Engineer: The target is a TIGR00725 family protein, with this sequence: MRRIGVIGAGLCDDRIYELAYTVGQMVAERGAILYCGGLGGVMEASAKGACSKGGLTVGIIPGVKASEANDYIKIPIVTGMGHARNVILVRSCEALIAISGSHGTLSEIALALKMWKPVIGLHTWKDIPEVHYVETAKDAVEKAFSLLP

The starting design is a 71-residue minibinder: ESEAEKLFKEAKELRKKFSSGSETEDDFEAAAQAYLAAYKFAPKGSKEAEEILDAIFDLYIRFSENFGDDN

Predicted structure:
Amino acid sequence: MRRIGVIGAGLCDDRIYELAYTVGQMVAERGAILYCGGLGGVMEASAKGACSKGGLTVGIIPGVKASEANDYIKIPIVTGMGHARNVILVRSCEALIAISGSHGTLSEIALALKMWKPVIGLHTWKDIPEVHYVETAKDAVEKAFSLLP
Amino acid sequence: ESEAEKLFKEAKELRKKFSSGSETEDDFEAAAQAYLAAYKFAPKGSKEAEEILDAIFDLYIRFSENFGDDN
Repeated sequence: MRRIGVIGAGLCDDRIYELAYTVGQMVAERGAILYCGGLGGVMEASAKGACSKGGLTVGIIPGVKASEANDYIKIPIVTGMGHARNVILVRSCEALIAISGSHGTLSEIALALKMWKPVIGLHTWKDIPEVHYVETAKDAVEKAFSLLP
Repeated sequence: ESEAEKLFKEAKELRKKFSSGSETEDDFEAAAQAYLAAYKFAPKGSKEAEEILDAIFDLYIRFSENFGDDN
């Protein structure tokens, strides 16, 4: 099974929430496992979308309790590492879809680029070399799968 | 001296100008944009590219200390 990461804001508006939800649905429809940071916003939306299509969801949790994961994480990985858990998240994925977000998302993009992981940008930090920018959830998932070995 | 090296030095000097404990979100945004400007000119896979990506990650560690995790 392929491993697709979704990274993005822990708080987001309805428009970004719907994009993340649709990305999650399409990742699950392709039979891939969805990885995320296990918290709110984009992470929650994408996990919820994946669950709606019967997909498997893995959450790399920054805290010390599995109950800190959103309701849509089927497999919580409890780390207690705080923001440093993002290294585990990015390294575990074969491609990453970055949706909106701010400085935390930029740090995850930087990690992914350093690890030579494909990064798809959807309404996020613009004009970063090697990031593959798209405008729709469909194109984001199609591009992510096209860049898998 | 490459353009990436020049811009990266400028970004590091910008980063040094704001004081610990008085940094604003605008300071972090400016530093992030300066590092990204340098990254644009760094050859793919070069040591320079890796150093700039490390600097972006380190900037977030400092950001999270001041403003909390936004991820």

Where does it sit on the target?

Analyst: None of these binders has been made or tested, so every structure and binding effect is a prediction. Binder helix 2 lies against target Trp125, Ile128 and Pro129. Binder helix 3 follows the target helix running from His103 to Lys114, and the binder's tail reaches target Arg85, Ser102 and Glu108.

Engineer: How would p.Phe57Tyr change the binder's engagement with the target?

Analyst: It strengthens predicted engagement, and this design becomes the baseline, the best so far and the one we build on. Either ring rests against target Leu111. In the binder's tail, Asp70 and Asn71 gain backbone hydrogen bonds to target Gly10 and Arg85, while Asn71 loses its bond to target Thr105. The local contacts don't explain what the hydroxyl adds.

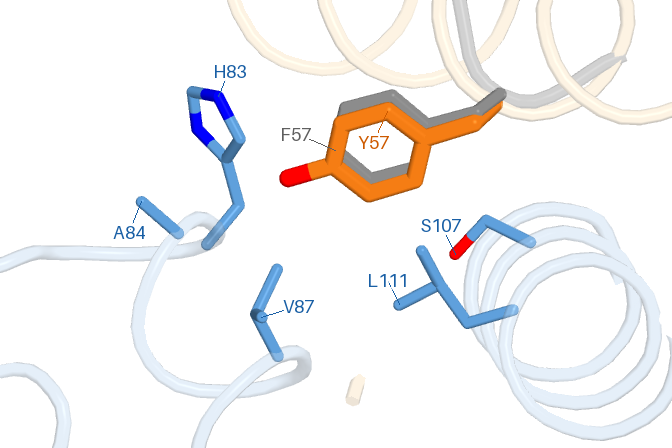
Binder p.Phe57Tyr, with the old side chain gray, the new one orange, and target residues including Ser107 and Leu111 blue. Throughout, dashed lines are the polar contacts of just the one model drawn; a bond that most other predictions lack is treated as absent in the text.

Engineer: Which direction does binding move with p.Tyr60Ser?

Analyst: Upward in the prediction, so the baseline takes on Ser60. The tyrosine touches target His83, His103, Gly104 and Ser107, and serine keeps only Ser107, which binder Tyr57 now also reaches. Binder Ser64 loses a hydrogen bond to target His83. Despite the lost contacts, a small residue may let the helices settle together more comfortably.

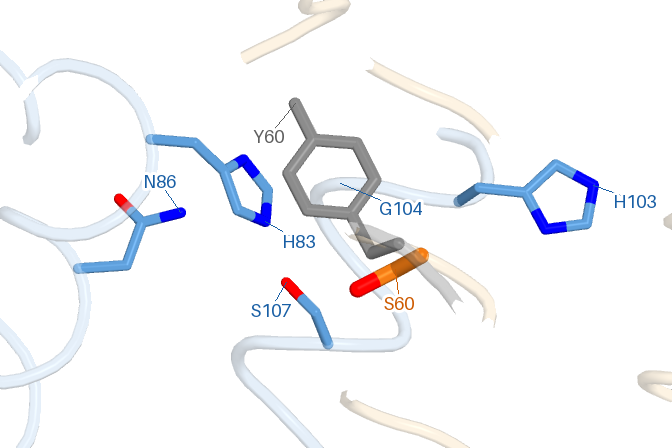
Binder p.Tyr60Ser beside target His83, His103, Gly104 and Ser107.

Engineer: Does p.Phe28Tyr compromise binding relative to the baseline?

Analyst: No, it is predicted to roughly match the baseline, which keeps Phe28. Both rings only graze target His103, so the hydroxyl probably has little to work with.

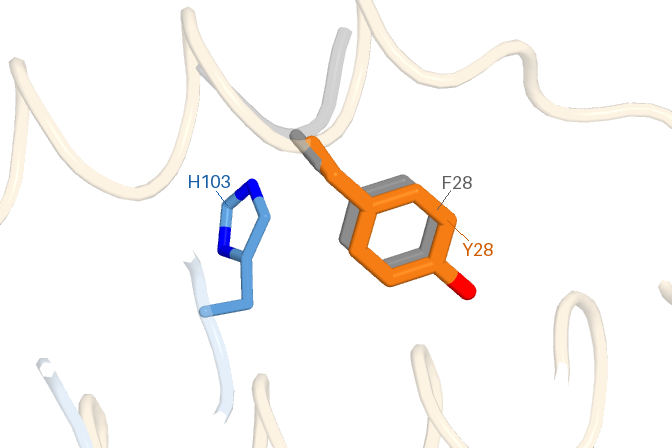
Binder p.Phe28Tyr near target His103.

Engineer: Does p.Leu36Ile sacrifice binding strength?

Analyst: No, computed strength is about the same, and Leu36 stays. Isoleucine holds on to target Trp125 and Ile128 but loses Leu106, and binder Asp70 loses its bond to the target His103 backbone. A hydrophobic side chain of equal size seems adequate here.

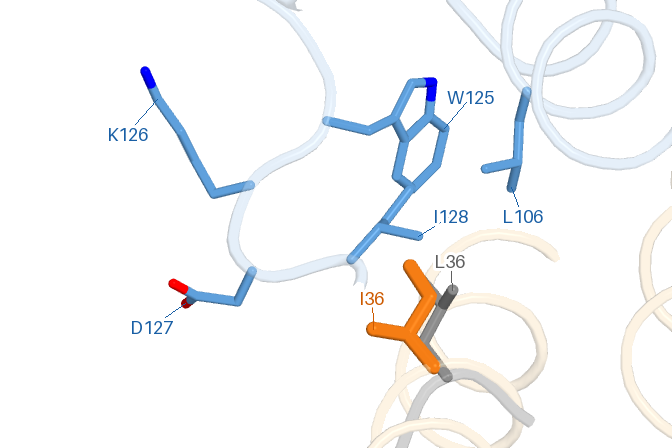
Binder p.Leu36Ile with target Leu106, Trp125 and Ile128.

Engineer: How would p.Gln33Arg together with p.Ile56Leu change engagement?

Analyst: The pair weakens modelled engagement and is dropped. Arg33 lies against target Trp125, which glutamine only brushes, while Leu56 keeps target Ala110 but loses Leu106. Binder Ala32 and Leu36 come off target Trp125, and binder Glu25 and Phe28 move onto target His103. That suggests a shifted pose, though neither replacement can be blamed alone.

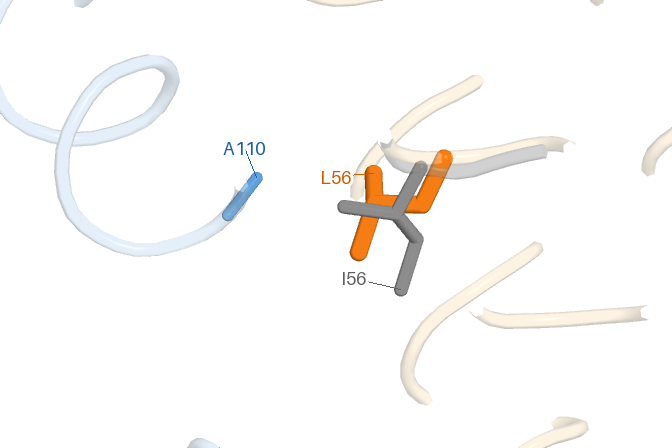
Binder p.Ile56Leu by target Ala110, with the old binder overlaid on the new pose.

Engineer: Which way does binding go with p.Tyr57Arg and p.Asp70Tyr?

Analyst: Downward, by prediction, so the baseline stands. Arg57 still touches target Leu111, but leaves Ser107 and brings a positive charge near target Lys114. Tyr70 gives up the aspartate's hydrogen bonds to target Gly10, Ser102, His103 and Gly104. Repulsion, the loosened tail or both could be responsible.

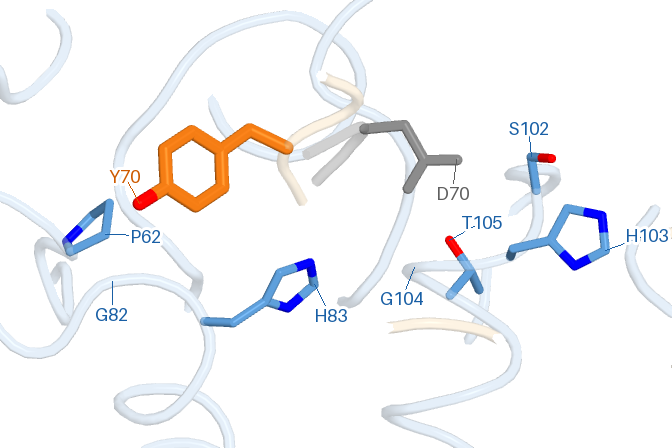
Binder p.Asp70Tyr near target His83, Ser102, His103 and Gly104.

Engineer: Does p.Leu53Trp compromise binding?

Analyst: Yes, predicted binding suffers greatly, and Leu53 stays. Tryptophan meets the same target residues, Ala110, Leu113 and Lys114, but binder Tyr39 loses target Leu113 and Ile128, and binder Tyr57 shifts from target Ser107 to His83. The large ring probably wedges the neighboring surfaces apart.

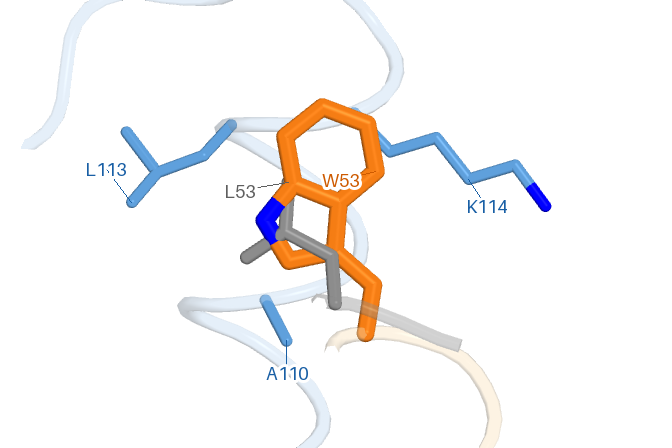
Binder p.Leu53Trp against target Ala110, Leu113 and Lys114.

Engineer: Is strength sacrificed with p.Phe63Asn?

Analyst: Yes, computed strength falls, so Phe63 remains. Both side chains contact target His103, but binder Asp70 loses its hydrogen bond to that residue's backbone. A phenyl ring may cover the histidine better than a small polar amide does.

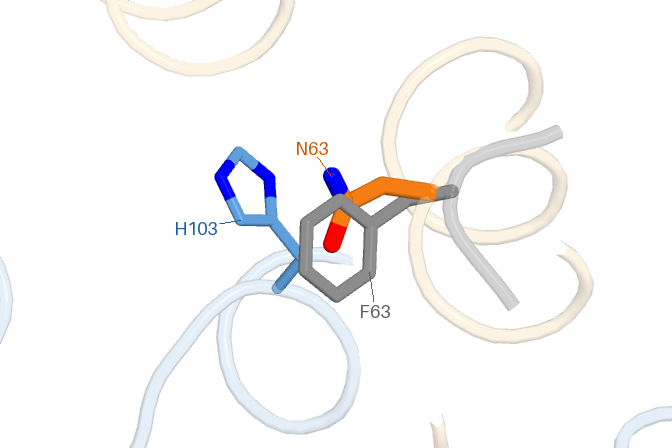
Binder p.Phe63Asn beside target His103.

Engineer: What would p.Asp70Trp with p.Asn71Ser do to engagement?

Analyst: They strengthen predicted engagement, and both enter the baseline. Trp70 keeps the backbone bond to target Gly10 and trades the aspartate's other hydrogen bonds for packing against target Leu39, Pro62, Gly82 and His83. Ser71, like asparagine, bonds to target Arg85 and Glu108; it loses the bond to target Gly104 but adds bonds to Thr105 and the Gly8 backbone. Binder Ser60 and Asp69 now bond to the backbone of target His103 and Gly104. The tail seems to gain hydrophobic contact while keeping polar groups paired, but the credit can't be divided between the replacements.

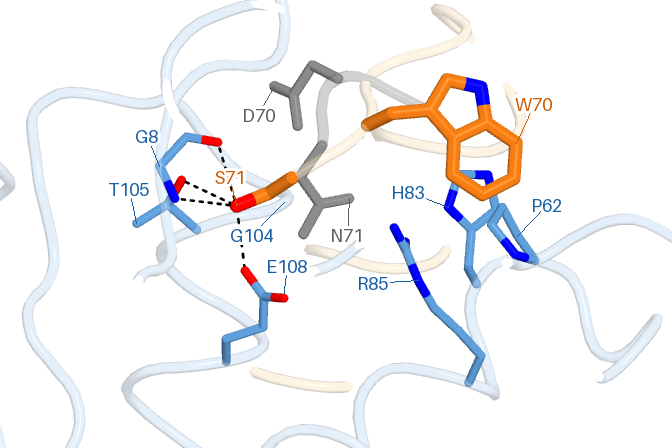
Binder p.Asp70Trp and p.Asn71Ser among target Gly8, Pro62, His83, Arg85, Thr105 and Glu108.

Engineer: Which direction does binding move with p.Lys40Asp?

Analyst: Downward in the model, and Lys40 is retained. Lysine lies along target Asp127 and Pro129, whereas aspartate reaches only Pro129. A short acidic side chain is plausibly a poor neighbor for the target's own aspartate.

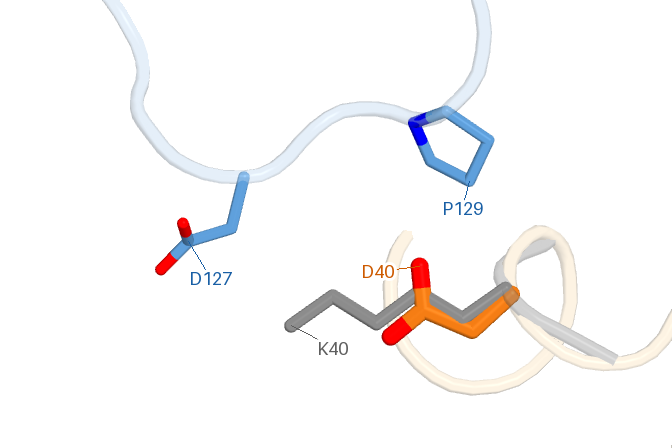
Binder p.Lys40Asp with target Asp127 and Pro129.

Engineer: Does p.Lys44Gln compromise binding against the baseline?

Analyst: No, the two are predicted to be about level, and the baseline is unchanged. Glutamine in this loop touches target Trp116 and Glu130 just as lysine does, so the positive charge appears dispensable.

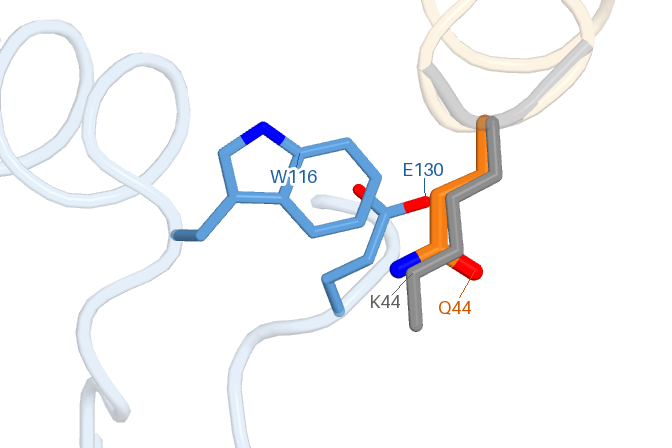
Binder p.Lys44Gln next to target Trp116 and Glu130.

Engineer: Does p.Lys40Arg cost any strength?

Analyst: No, expected strength is essentially preserved, though the replacement isn't carried forward. Arginine keeps the contacts with target Asp127 and Pro129 and adds hydrogen bonds to the backbone of target Lys126 and Asp127. Those bonds may only repay the cost of displacing water and ordering a flexible side chain.

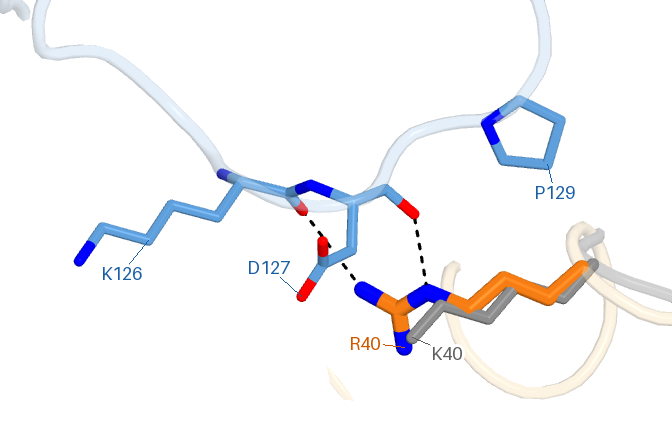
Binder p.Lys40Arg with target Lys126, Asp127 and Pro129.

Engineer: How would p.Leu53Ala change engagement?

Analyst: It weakens predicted engagement sharply and is discarded. Alanine touches target Lys114 but can't reach Ala110 or Leu113, probably leaving a hydrophobic gap. Since tryptophan also fares badly, this position seems to need something close to leucine's size.

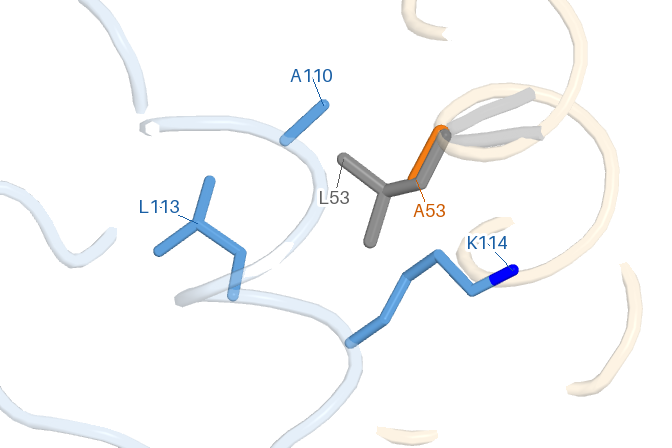
Binder p.Leu53Ala facing target Ala110, Leu113 and Lys114.

Engineer: Where does binding move with p.Leu36Val plus p.Lys40Gln?

Analyst: Downward, as computed, so neither is kept. Valine retains target Ile128 but loses Trp125. Glutamine stays on target Pro129 and swaps packing against Asp127 for a bond to its backbone. Isoleucine at binder position 36 keeps the tryptophan contact and is tolerated, so valine's shorter reach is a plausible cause, but this design doesn't isolate it.

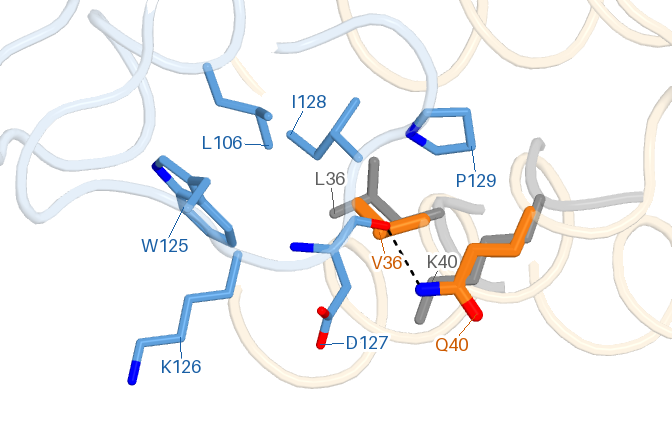
Binder p.Leu36Val and p.Lys40Gln along target Trp125, Asp127, Ile128 and Pro129.

Engineer: Is binding compromised by p.Tyr39Gln?

Analyst: Yes, severely in the prediction, and Tyr39 stays. The tyrosine spans target Leu113, Ile128 and Pro129 and hydrogen-bonds to Glu130, while glutamine keeps only Pro129. A new salt bridge from binder Lys44 to target Glu130 doesn't compensate. The spot apparently suits a broad ring with a polar tip.

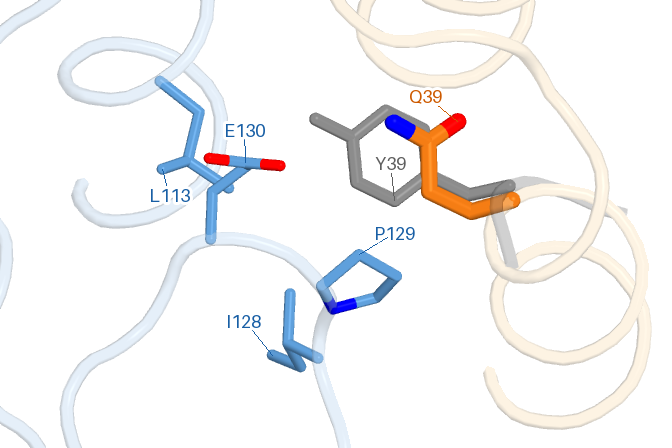
Binder p.Tyr39Gln among target Leu113, Ile128, Pro129 and Glu130.

Engineer: Do p.Glu29Pro and p.Phe63Met together sacrifice strength?

Analyst: Yes, a great deal of modelled strength, so the baseline holds. Proline loses the glutamate's contact with target Trp125 and, lacking a backbone amide hydrogen, may disturb binder helix 2. Methionine still meets target His103, but binder Ser60 moves its hydrogen bond from that residue's backbone to the backbone of target Ser107. Either replacement could account for the drop.

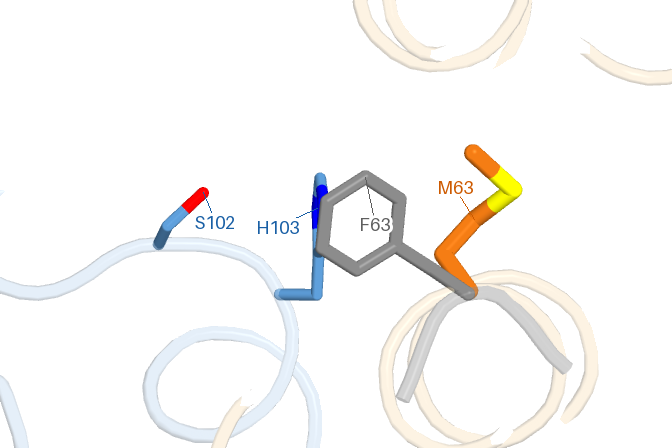
Binder p.Phe63Met near target Ser102 and His103.

Engineer: How does engagement respond to p.Ser64Tyr?

Analyst: It is predicted to be far weaker, so Ser64 remains. Both residues touch target His83, but with tyrosine, binder Asp69 and Trp70 lose their bonds to target Gly104 and Gly10, and binder Ser60 no longer packs against target His103. The added bulk likely displaces the tail.

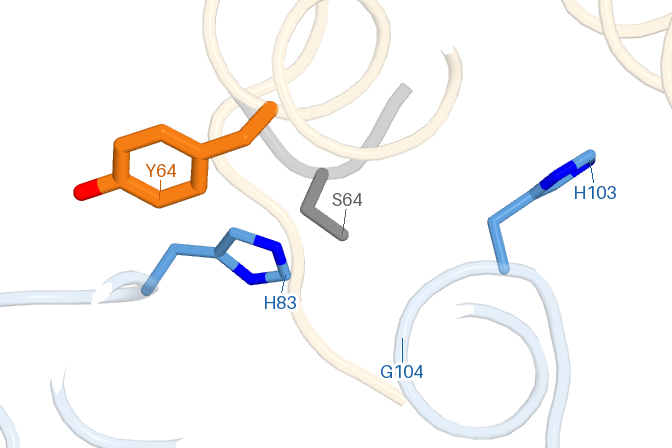
Binder p.Ser64Tyr beside target His83, His103 and Gly104.

Engineer: Which direction does binding take with p.Lys44Pro and p.Ser71Phe?

Analyst: Steeply downward in the model, and both are dropped. Pro44 keeps target Glu130 but loses Trp116. Phe71 contacts target His83, Asn86, Gly104 and Glu108 and keeps its backbone bond to Arg85, yet forfeits serine's bonds to target Gly8, Thr105 and Glu108. A nonpolar ring in that polar pocket looks costly, although the proline may contribute too.

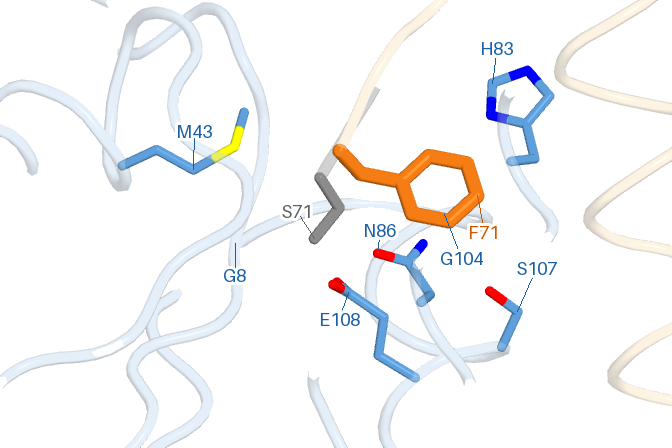
Binder p.Ser71Phe among target Gly8, His83, Asn86, Gly104 and Glu108.

Engineer: Does p.Gln33Glu with p.Asp69Tyr compromise binding?

Analyst: Yes, predicted binding is weaker, and neither is adopted. Glu33 loses glutamine's faint contact with target Trp125, and binder Glu29 comes off that ring too. Tyr69 gives up the bond to the target Gly104 backbone and only skims target His83 and His103. With losses in both regions, the cause can't be assigned to one.

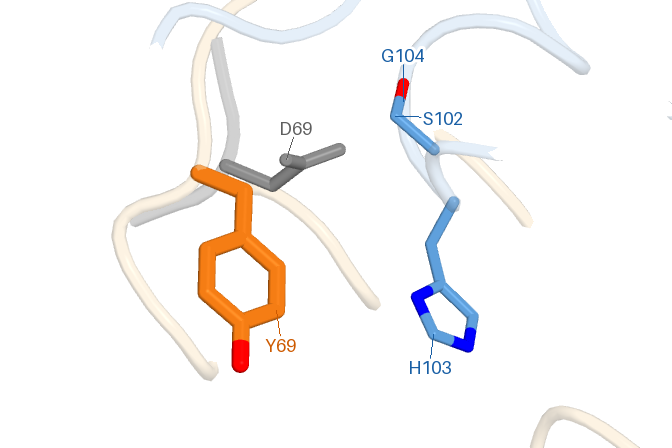
Binder p.Asp69Tyr near target Ser102, His103 and Gly104.

Engineer: Which design is best overall?

Analyst: The one carrying p.Phe57Tyr, p.Tyr60Ser, p.Asp70Trp and p.Asn71Ser. It is predicted to bind far better than the start, with a confidently modelled interface. Its sequence is: ESEAEKLFKEAKELRKKFSSGSETEDDFEAAAQAYLAAYKFAPKGSKEAEEILDAIYDLSIRFSENFGDWS

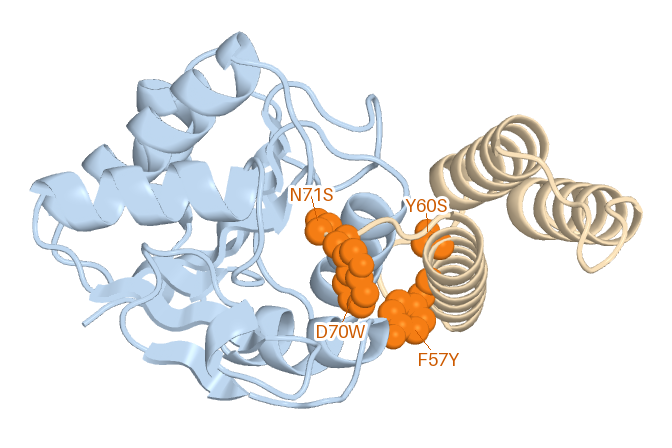
The final complex, with the target pale blue, the binder pale orange, and side chains that differ from the start as orange spheres.

Engineer: So what does this target want from a binder?

Analyst: The predictions favor a closely fitted hydrophobic center: leucine at binder position 53 against target Ala110 and Leu113, and tyrosine at binder 39 reaching from target Leu113 to Glu130. Binder 36 accepts leucine or isoleucine against target Trp125 and Ile128. Along binder helix 3, they favor tyrosine at 57, phenylalanine at 63 and small serines at 60 and 64. In the tail, they favor tryptophan at 70, against target Pro62 and His83, paired with serine at 71, bonded to target Thr105 and Glu108. The binder's edge is more forgiving, taking lysine or arginine at 40 and lysine or glutamine at 44.

They disfavor a much larger or smaller residue at binder 53, losing the ring at 39 or 63, bulk at 60 or 64, and an acid at 40. Prolines at 29 and 44, arginine at 57 and phenylalanine at 71 are also suspect, though each appears only alongside another replacement.